User: How does a small helical protein grip a surface where a few greasy side chains sit among many acidic ones? The target is an acyl carrier protein from Streptomycetaceae, and the binder is a 71-residue minibinder.

Target sequence: MNPAPHPETSEQVLDQMTGLLCERLGLLPEEVTHDARLREDLGMDSLDLVELVSILEENLGAPVDDEDAQRLSTVGEVVAHVVDLRGAAAAAAATAGAGAGAVR

Starting binder: PSVEEAAEIALDRLSEKIKPYSEGVREVLRRWLGNFLRGEASDYRVMLLGEIVADDPELARFLIREHRRMN

Backbone model:
Amino acid sequence: MNPAPHPETSEQVLDQMTGLLCERLGLLPEEVTHDARLREDLGMDSLDLVELVSILEENLGAPVDDEDAQRLSTVGEVVAHVVDLRGAAAAAAATAGAGAGAVR
Amino acid sequence: PSVEEAAEIALDRLSEKIKPYSEGVREVLRRWLGNFLRGEASDYRVMLLGEIVADDPELARFLIREHRRMN
């Protein structure tokens, strides 16, 4: 399986998260907009939020701590969180590995 | 019961509710329940757990009693 050499864009991540939210939480795709509030607009209850945390941990390969989870109020914030963590991880991996043997 | 035993009791009680979700939900909820019982859950997580058990007053009372006993 090819590693992802580029950080995924916000649109790519939004599409992935929308798919997971629809499949795992039964949301409608037209509801899952960037500005949609997870609880107030999408009606996610606390178990839905637990599933979201589970989805995020699977996708990030790392736990989502309480402060990060608390700040995730909208779909856009979830997407931004994923983009940030994947971008940081990809940048760190590229610097550590690619720097050692990189071609400029 | 210990924190872990009380959390498992709660998870078993919630098993029908969490069954439609992935197995990851059980693991996350186990951590959240454990943190609640240790007095380490944020106010936000306490609110969410309260919502999860809101329609099961016996479970809610169990968790409140165990929390008070442990803290």
């Amino acid at each position: 399986m090819n590693p992802a050499p580029h950080p995924e864009t916000s649109e790519q991540v939004l599409d992935q998260m929308t798919g997971l939210l629809c499949e795992r939480l039964g949301l409608l795709p037209e509801e899952v907009t960037h500005d949609a509030r997870l609880r107030e607009d999408l009606g996610m209850d606390s178990l839905d939020l637990v599933e979201l945390v589970s989805i995020l941990e699977e996708n990030l390969g790392a736990p989502v701590d309480d402060e990060d989870a608390q700040r995730l109020s909208t779909v856009g914030e979830v997407v931004a969180h994923v983009v940030d963590l994947r971008g940081a991880a990809a940048a760190a991996a590229a610097t550590a590995g690619a720097g050692a043997g990189a071609v400029r | 019961p210990s924190v872990e035993e009380a959390a498992e009791i709660a998870l078993d009680r919630l098993s029908e509710k969490i069954k439609p979700y992935s197995e990851g939900v059980r693991e996350v909820l186990r951590r959240w329940l454990g943190n609640f019982l240790r007095g380490e859950a944020s106010d936000y997580r306490v609110m969410l757990l309260g919502e999860i058990v809101a329609d099961d007053p016996e479970l809610a009372r169990f968790l409140i009693r165990e929390h008070r006993r442990m803290n």

Reply: It has to cover the hydrophobic patch while giving the surrounding charges partners or access to water. Nothing here is measured in a lab: all structures and outcomes are computed predictions.

At the start, binder Val25, Val28, Leu29 and Trp32 gather around target Val50, while binder Lys17, Tyr21 and Ile52 meet target Leu47. Salt bridges join binder Arg31, Arg45 and Glu51 to target Glu57, Asp66 and Arg39, respectively. Each variant is built on the running best and compared with it.

User: Verdict on Y21R/L29Y/I52V?

Reply: Strongly detrimental, by prediction, and no reliable binding pose emerges. The substitutions disturb binder Tyr21 and Ile52 against target Leu47, and binder Leu29 against target Val50. Changing so much hydrophobic packing at once may be the problem, but no single cause can be identified.

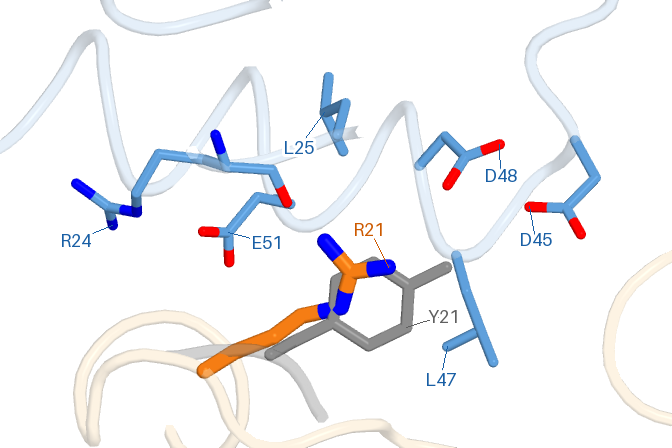
Y21R laid onto the earlier pose near target Leu47, Asp48 and Glu51, with the old side chain gray, the new one orange and target residues blue. Only one of the repeated predictions is pictured each time, with dashes for its possible hydrogen bonds; the text counts only contacts that most of the models share.

User: Is binding to the target enhanced by V25L/V28W/Y44Q?

Reply: No, predicted binding is diminished. In binder helix 2, Leu25 additionally reaches target Leu47, and Trp28 trades target Ser54 for a hydrogen bond to Glu57. Binder Gln44 hydrogen-bonds to target Gln70. These added contacts do not explain the decline, though the extra bulk may fit poorly.

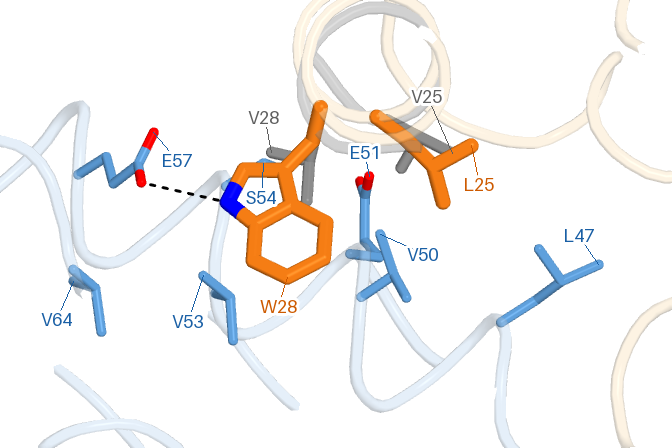
V28W and V25L beside target Leu47, Val50, Val53 and Glu57.

User: Is S22D an improvement over the running best?

Reply: No, it is predicted to be on par. Binder Ser22, in a loop, hydrogen-bonds to target Arg24 and Glu51. Aspartate instead forms a salt bridge with Arg24 but sits near the target's negative Glu58, so attraction and repulsion may cancel.

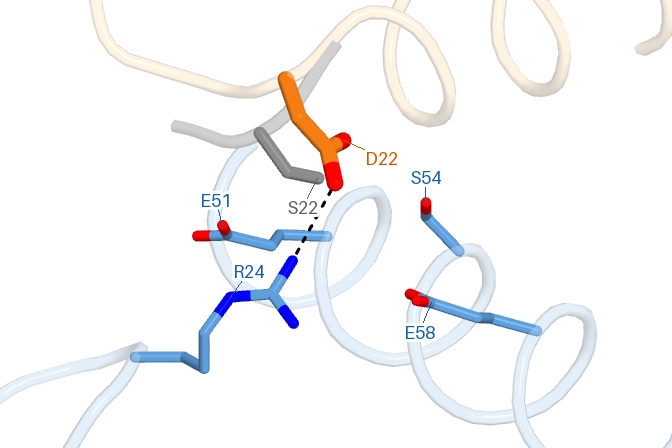
S22D among target Arg24, Glu51 and Glu58.

User: Verdict on E51D?

Reply: Neutral in the prediction. The shorter acid in binder helix 3 keeps both the salt bridge to target Arg39 and the hydrogen bond to target Ser46, suggesting that either length can deliver the carboxylate.

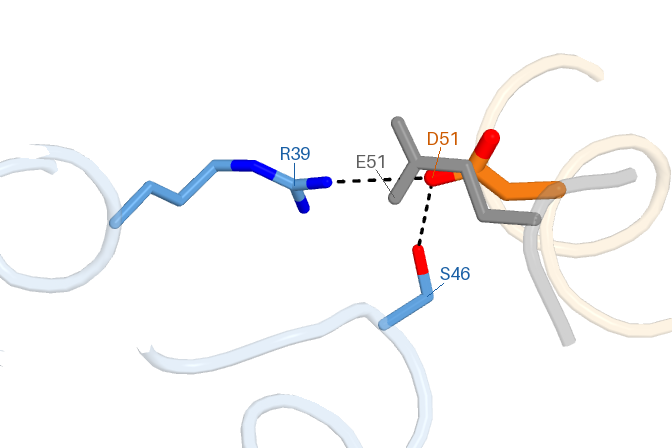
E51D beside target Arg39 and Ser46.

User: Does V25T/L29A/R45K enhance binding?

Reply: No, computed binding is essentially unaltered. Binder Thr25 retains valine's packing and adds a hydrogen bond to target Glu51, while binder Lys45 preserves the salt bridge to target Asp66. Binder Ala29 only grazes target Val50, but binder Trp32 gains contact with target Val53.

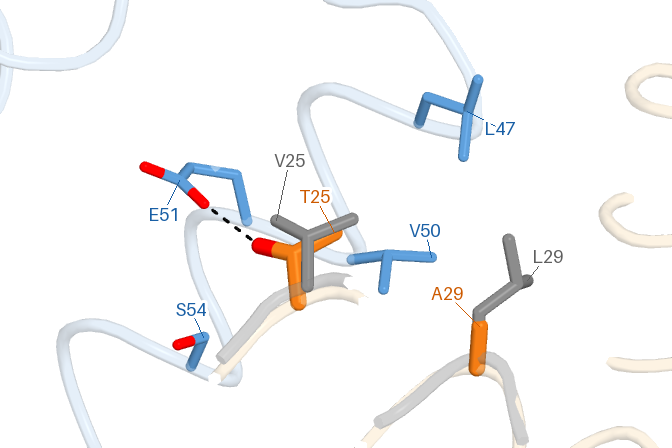
V25T and L29A near target Val50, Glu51 and Ser54.

User: Does Y44F improve on the running best?

Reply: No, the prediction puts it level. Either ring, on binder helix 3, rests against target Gln70, so the tyrosine hydroxyl appears dispensable.

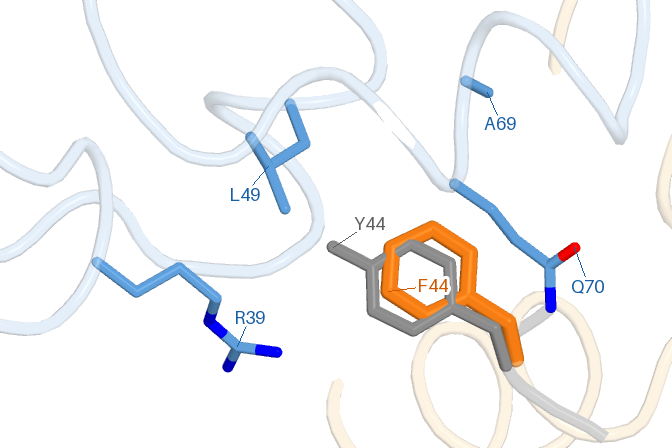
Y44F near target Ala69 and Gln70.

User: Verdict on Y21M/L48Q/I52V?

Reply: Neutral, as modelled. Binder Met21 gives up the tyrosine's packing and its hydrogen bond to target Asp48, and binder Val52 no longer reaches target Leu47. Meanwhile, binder Gln48 settles against target Ser46, and binder Ser42 hydrogen-bonds to target Gln70. Those gains may compensate, but the contacts do not clearly explain why so much loss is tolerated.

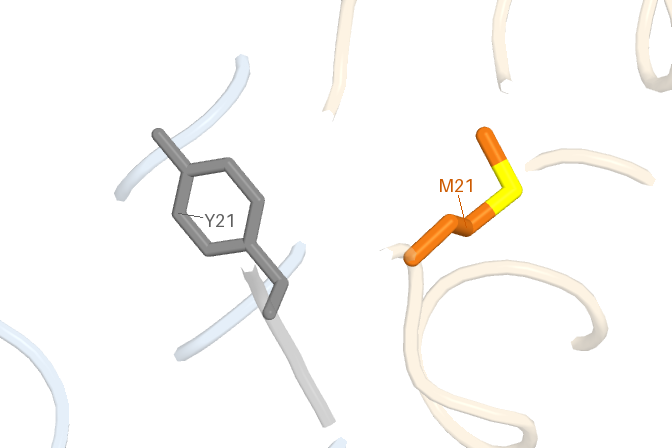
Y21M with the old binder laid onto the new pose, and no target residue near enough to draw.

User: Is binding enhanced by S22Y/V28N/Y44T?

Reply: No, it is expected to weaken. Binder Tyr22 leans on target Arg24 but loses serine's hydrogen bonds. Binder Asn28 swaps packing on target Val50 and Val53 for hydrogen bonds to Ser54 and Glu57, and binder Thr44 bonds to target Gln70. The new polar contacts perhaps fail to repay those losses.

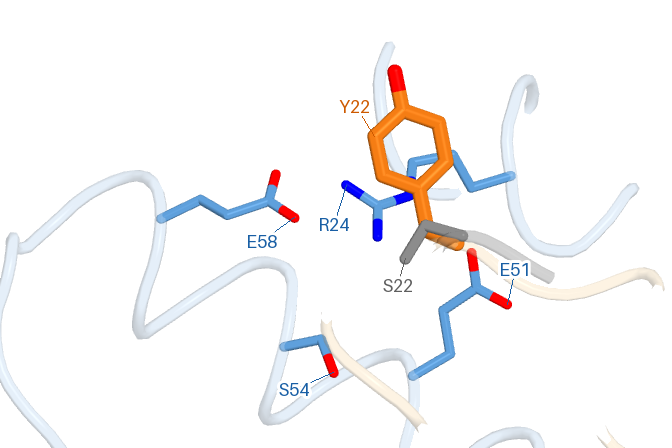
S22Y beside target Arg24 and Glu51.

User: Is L29A alone an improvement over the running best?

Reply: No, it is computed to be on par. Most contact between this binder position and target Val50 disappears, while binder Trp32 again picks up target Val53. Neighbouring side chains seem to provide enough cover.

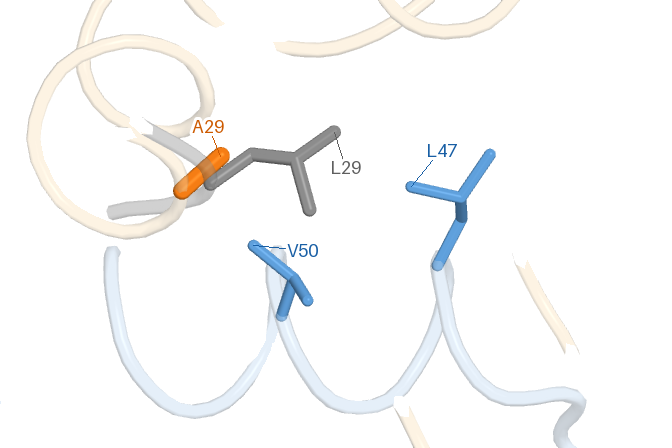
L29A near target Leu47 and Val50.

User: Verdict on V25E/Y44F/E51I?

Reply: Predicted to be severely detrimental, with no dependable pose. Y44F is neutral alone, which points toward the other substitutions. Binder Glu25 would put an acid beside target Val50 and Glu51, and binder Ile51 cannot form a salt bridge with target Arg39. Either could be responsible.

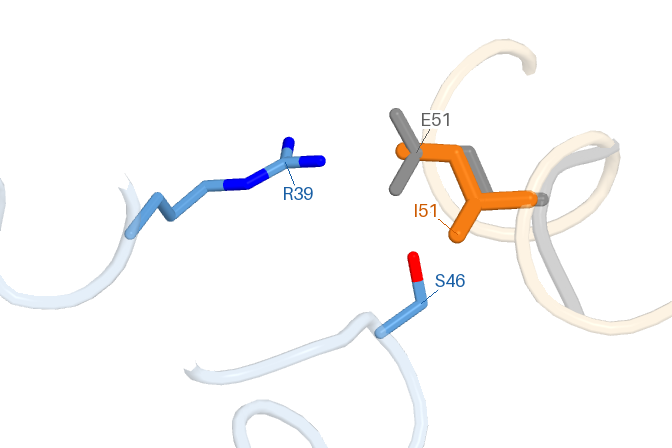
E51I laid onto the earlier pose beside target Arg39 and Ser46.

User: Does Y44R enhance binding?

Reply: Yes, predicted binding is enhanced, and this becomes the running best. Binder Arg44 still lies against target Gln70, but also hydrogen-bonds to the backbone of target Ala69, Gln70 and Leu72. Its long reach and multiple donor groups probably suit these carbonyl oxygens. Elsewhere, binder Ser22 gains a hydrogen bond to target Ser54.

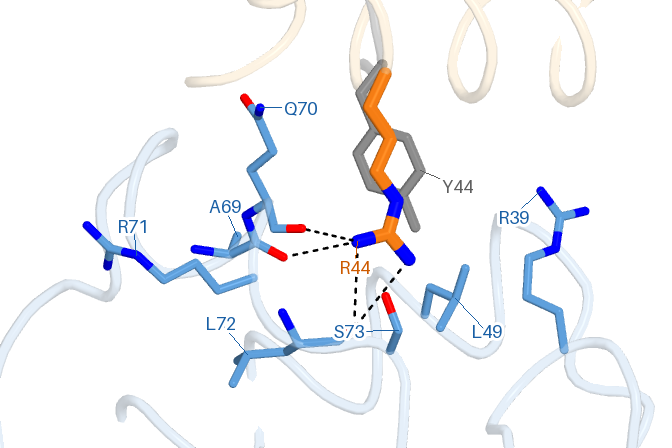
Y44R beside target Ala69, Gln70 and Leu72.

User: Is G24S/W32D/E40D an improvement over the running best?

Reply: No, it is a predicted step backward. Binder Ser24 adds a hydrogen bond to target Glu58, but binder Asp32 scarcely reaches target Val50, and binder Asp40 loses a marginal contact with target Asp66. Binder Arg44 also loses its bond to target Ala69. Replacing a ring with an acid beside the hydrophobic patch is a plausible cause, though not an isolated one.

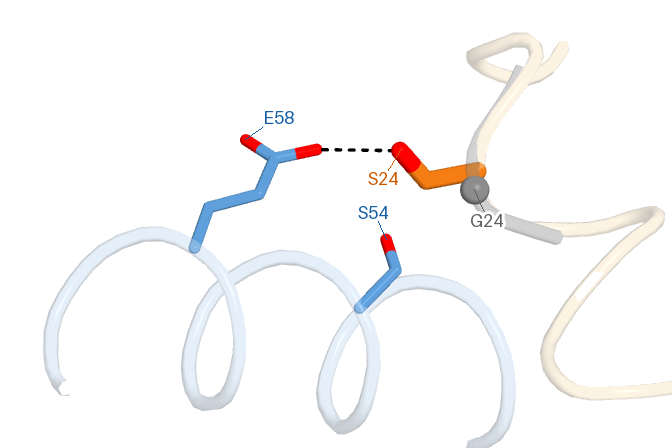
G24S near target Ser54 and Glu58.

User: Verdict on A6I/V28I/R45Q?

Reply: Beneficial in the prediction, so all three carry forward. Binder Ile28 keeps valine's packing on target Val50, Val53 and Ser54 and extends to Glu57. Binder Gln45 gives up the salt bridge to target Asp66, while Ile6, in binder helix 1, makes no lasting target contact. Binder Arg44 now packs on target Ala69 but loses a backbone bond to Gln70. Fuller hydrophobic packing may help, but the credit cannot be divided.

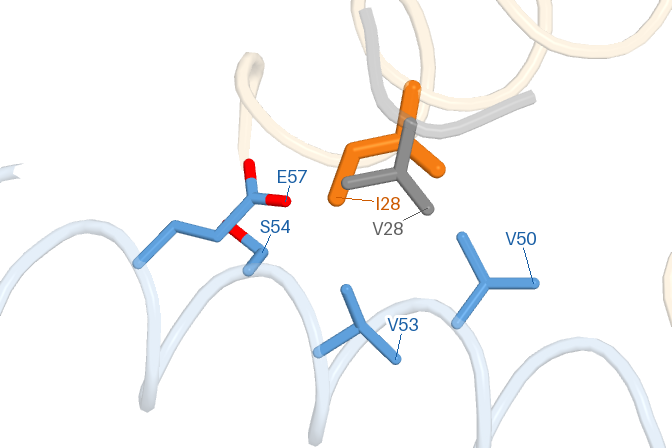
V28I against target Val50, Val53, Ser54 and Glu57.

User: Is binding enhanced by R31I/W32Y/R61E?

Reply: Yes, modelled binding is enhanced, making this the running best. Binder Ile31 loses the salt bridge to target Glu57, binder Tyr32 only brushes target Val50 and Val53, and position 61, in binder helix 4, has no stable target contact before or after. Binder Ile28 also slips away from target Glu57. These contacts do not account for the gain.

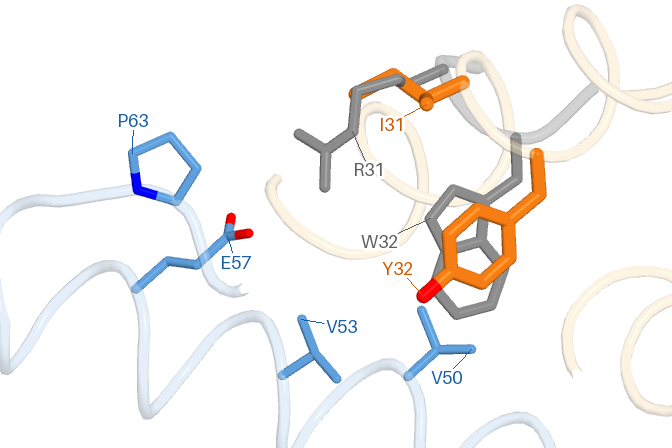
R31I and W32Y near target Val50, Val53 and Glu57.

User: Does Y21H/S22Y/R44K improve on the running best?

Reply: No, it is a large predicted step backward. Binder His21 hydrogen-bonds to target Glu51 in place of Asp48, and binder Tyr22 loses serine's side-chain bonds to target Arg24, Glu51 and Ser54. In the running best, binder Arg44 packs on target Asp66, Ala69 and Gln70 and forms a salt bridge with Asp66; lysine keeps only the Gln70 contact. Both ends of the interface change, so the blame may be shared.

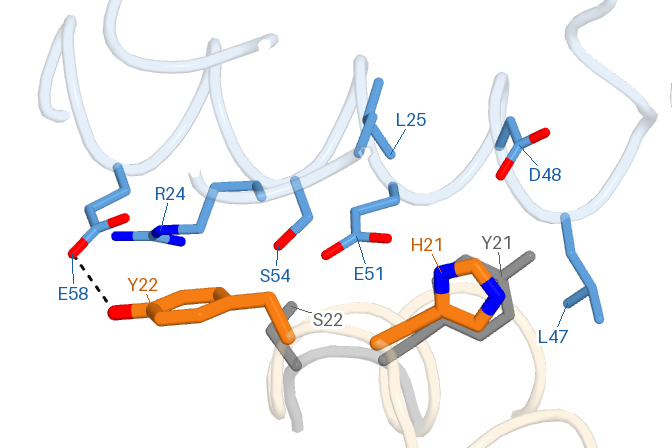
S22Y and Y21H near target Arg24, Leu47, Asp48 and Glu51.

User: Verdict on K17M/L48Y/I52Y?

Reply: Highly detrimental, as computed, and the complex has no trustworthy pose. Binder Lys17 only skims target Leu47 beforehand, whereas binder Leu48 and Ile52 sit against target Ser46, with Ile52 also on Leu47. Two tyrosines may crowd a spot where glutamine and valine are tolerated.

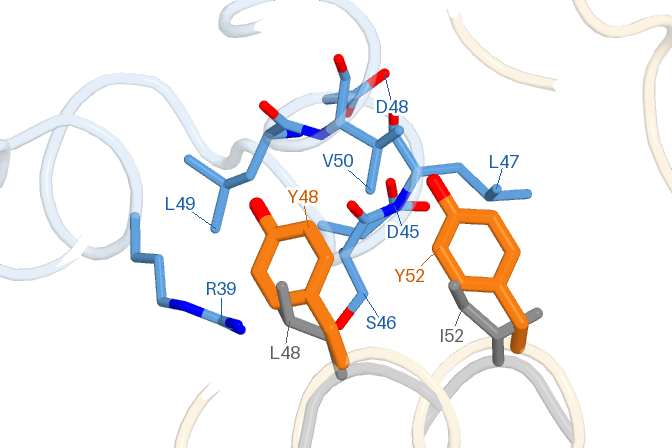
L48Y and I52Y laid onto the earlier pose near target Ser46 and Leu47.

User: Does R44V enhance binding?

Reply: No, predicted binding is greatly diminished. Binder Val44 still touches target Gln70 but loses target Ala69 and the salt bridge to Asp66. This lone substitution suggests that arginine's reach and charged tip matter considerably.

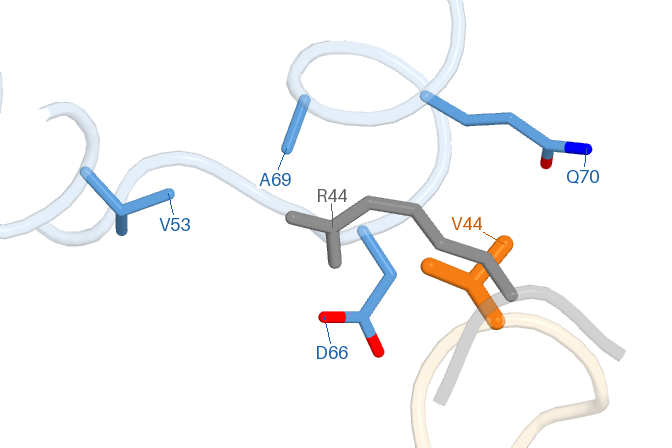
R44V near target Asp66, Ala69 and Gln70.

User: Is Y21H/L48K/E51K an improvement over the running best?

Reply: No, it is predicted to be far worse, with no convincing pose. Binder Tyr21's ring on target Leu47 shrinks, binder Leu48 beside target Ser46 becomes charged, and binder Glu51 reverses its charge. Two lysines near target Arg39 could be repelled, although the substitutions cannot be separated.

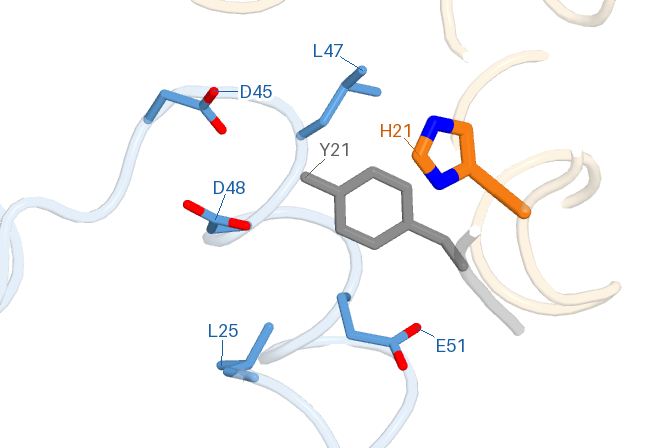
Y21H laid onto the earlier pose near target Leu47, Asp48 and Glu51.

User: Which design comes out best, and what does this target want?

Reply: The best carries A6I/V28I/R31I/W32Y/Y44R/R45Q/R61E. Its predicted binding is far better than the starting binder's, with a confidently modelled interface.

Final binder: PSVEEIAEIALDRLSEKIKPYSEGVREILRIYLGNFLRGEASDRQVMLLGEIVADDPELAEFLIREHRRMN

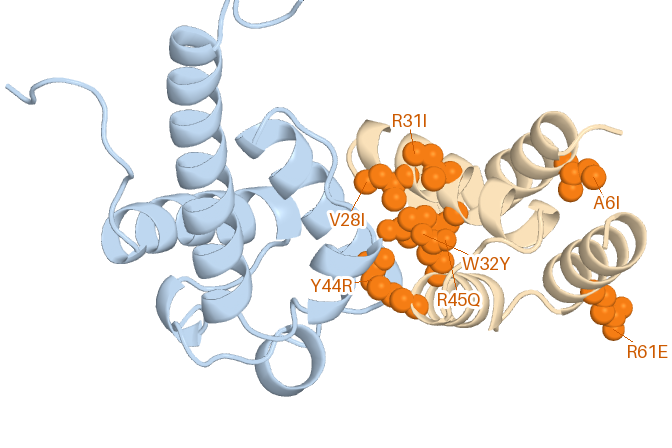
The whole final complex, with the target pale blue, the binder pale orange and side chains that differ from the start as orange spheres.

The predictions favor modestly sized side chains over target Val50 and Val53: valine or threonine at binder position 25 and isoleucine at 28, with leucine or alanine tolerated at 29. Binder Tyr21 and Ile52 cover target Leu47, although one variant loses both contacts without a net cost.

Around that patch, they favor arginine at binder position 44, facing target Asp66, Ala69 and Gln70; this has the clearest support from single substitutions. They also favor an acid at binder position 51 for target Arg39 and Ser46, and a small polar residue at 22 near target Arg24. The starting salt bridges from binder positions 31 and 45 appear expendable.

They disfavor valine at binder position 44. Less certainly, because the substitutions come in combinations, they disfavor aromatic bulk at binder positions 22, 28, 48 and 52, acids at 25 and 32, histidine or arginine at 21, and removing the negative charge that faces target Arg39.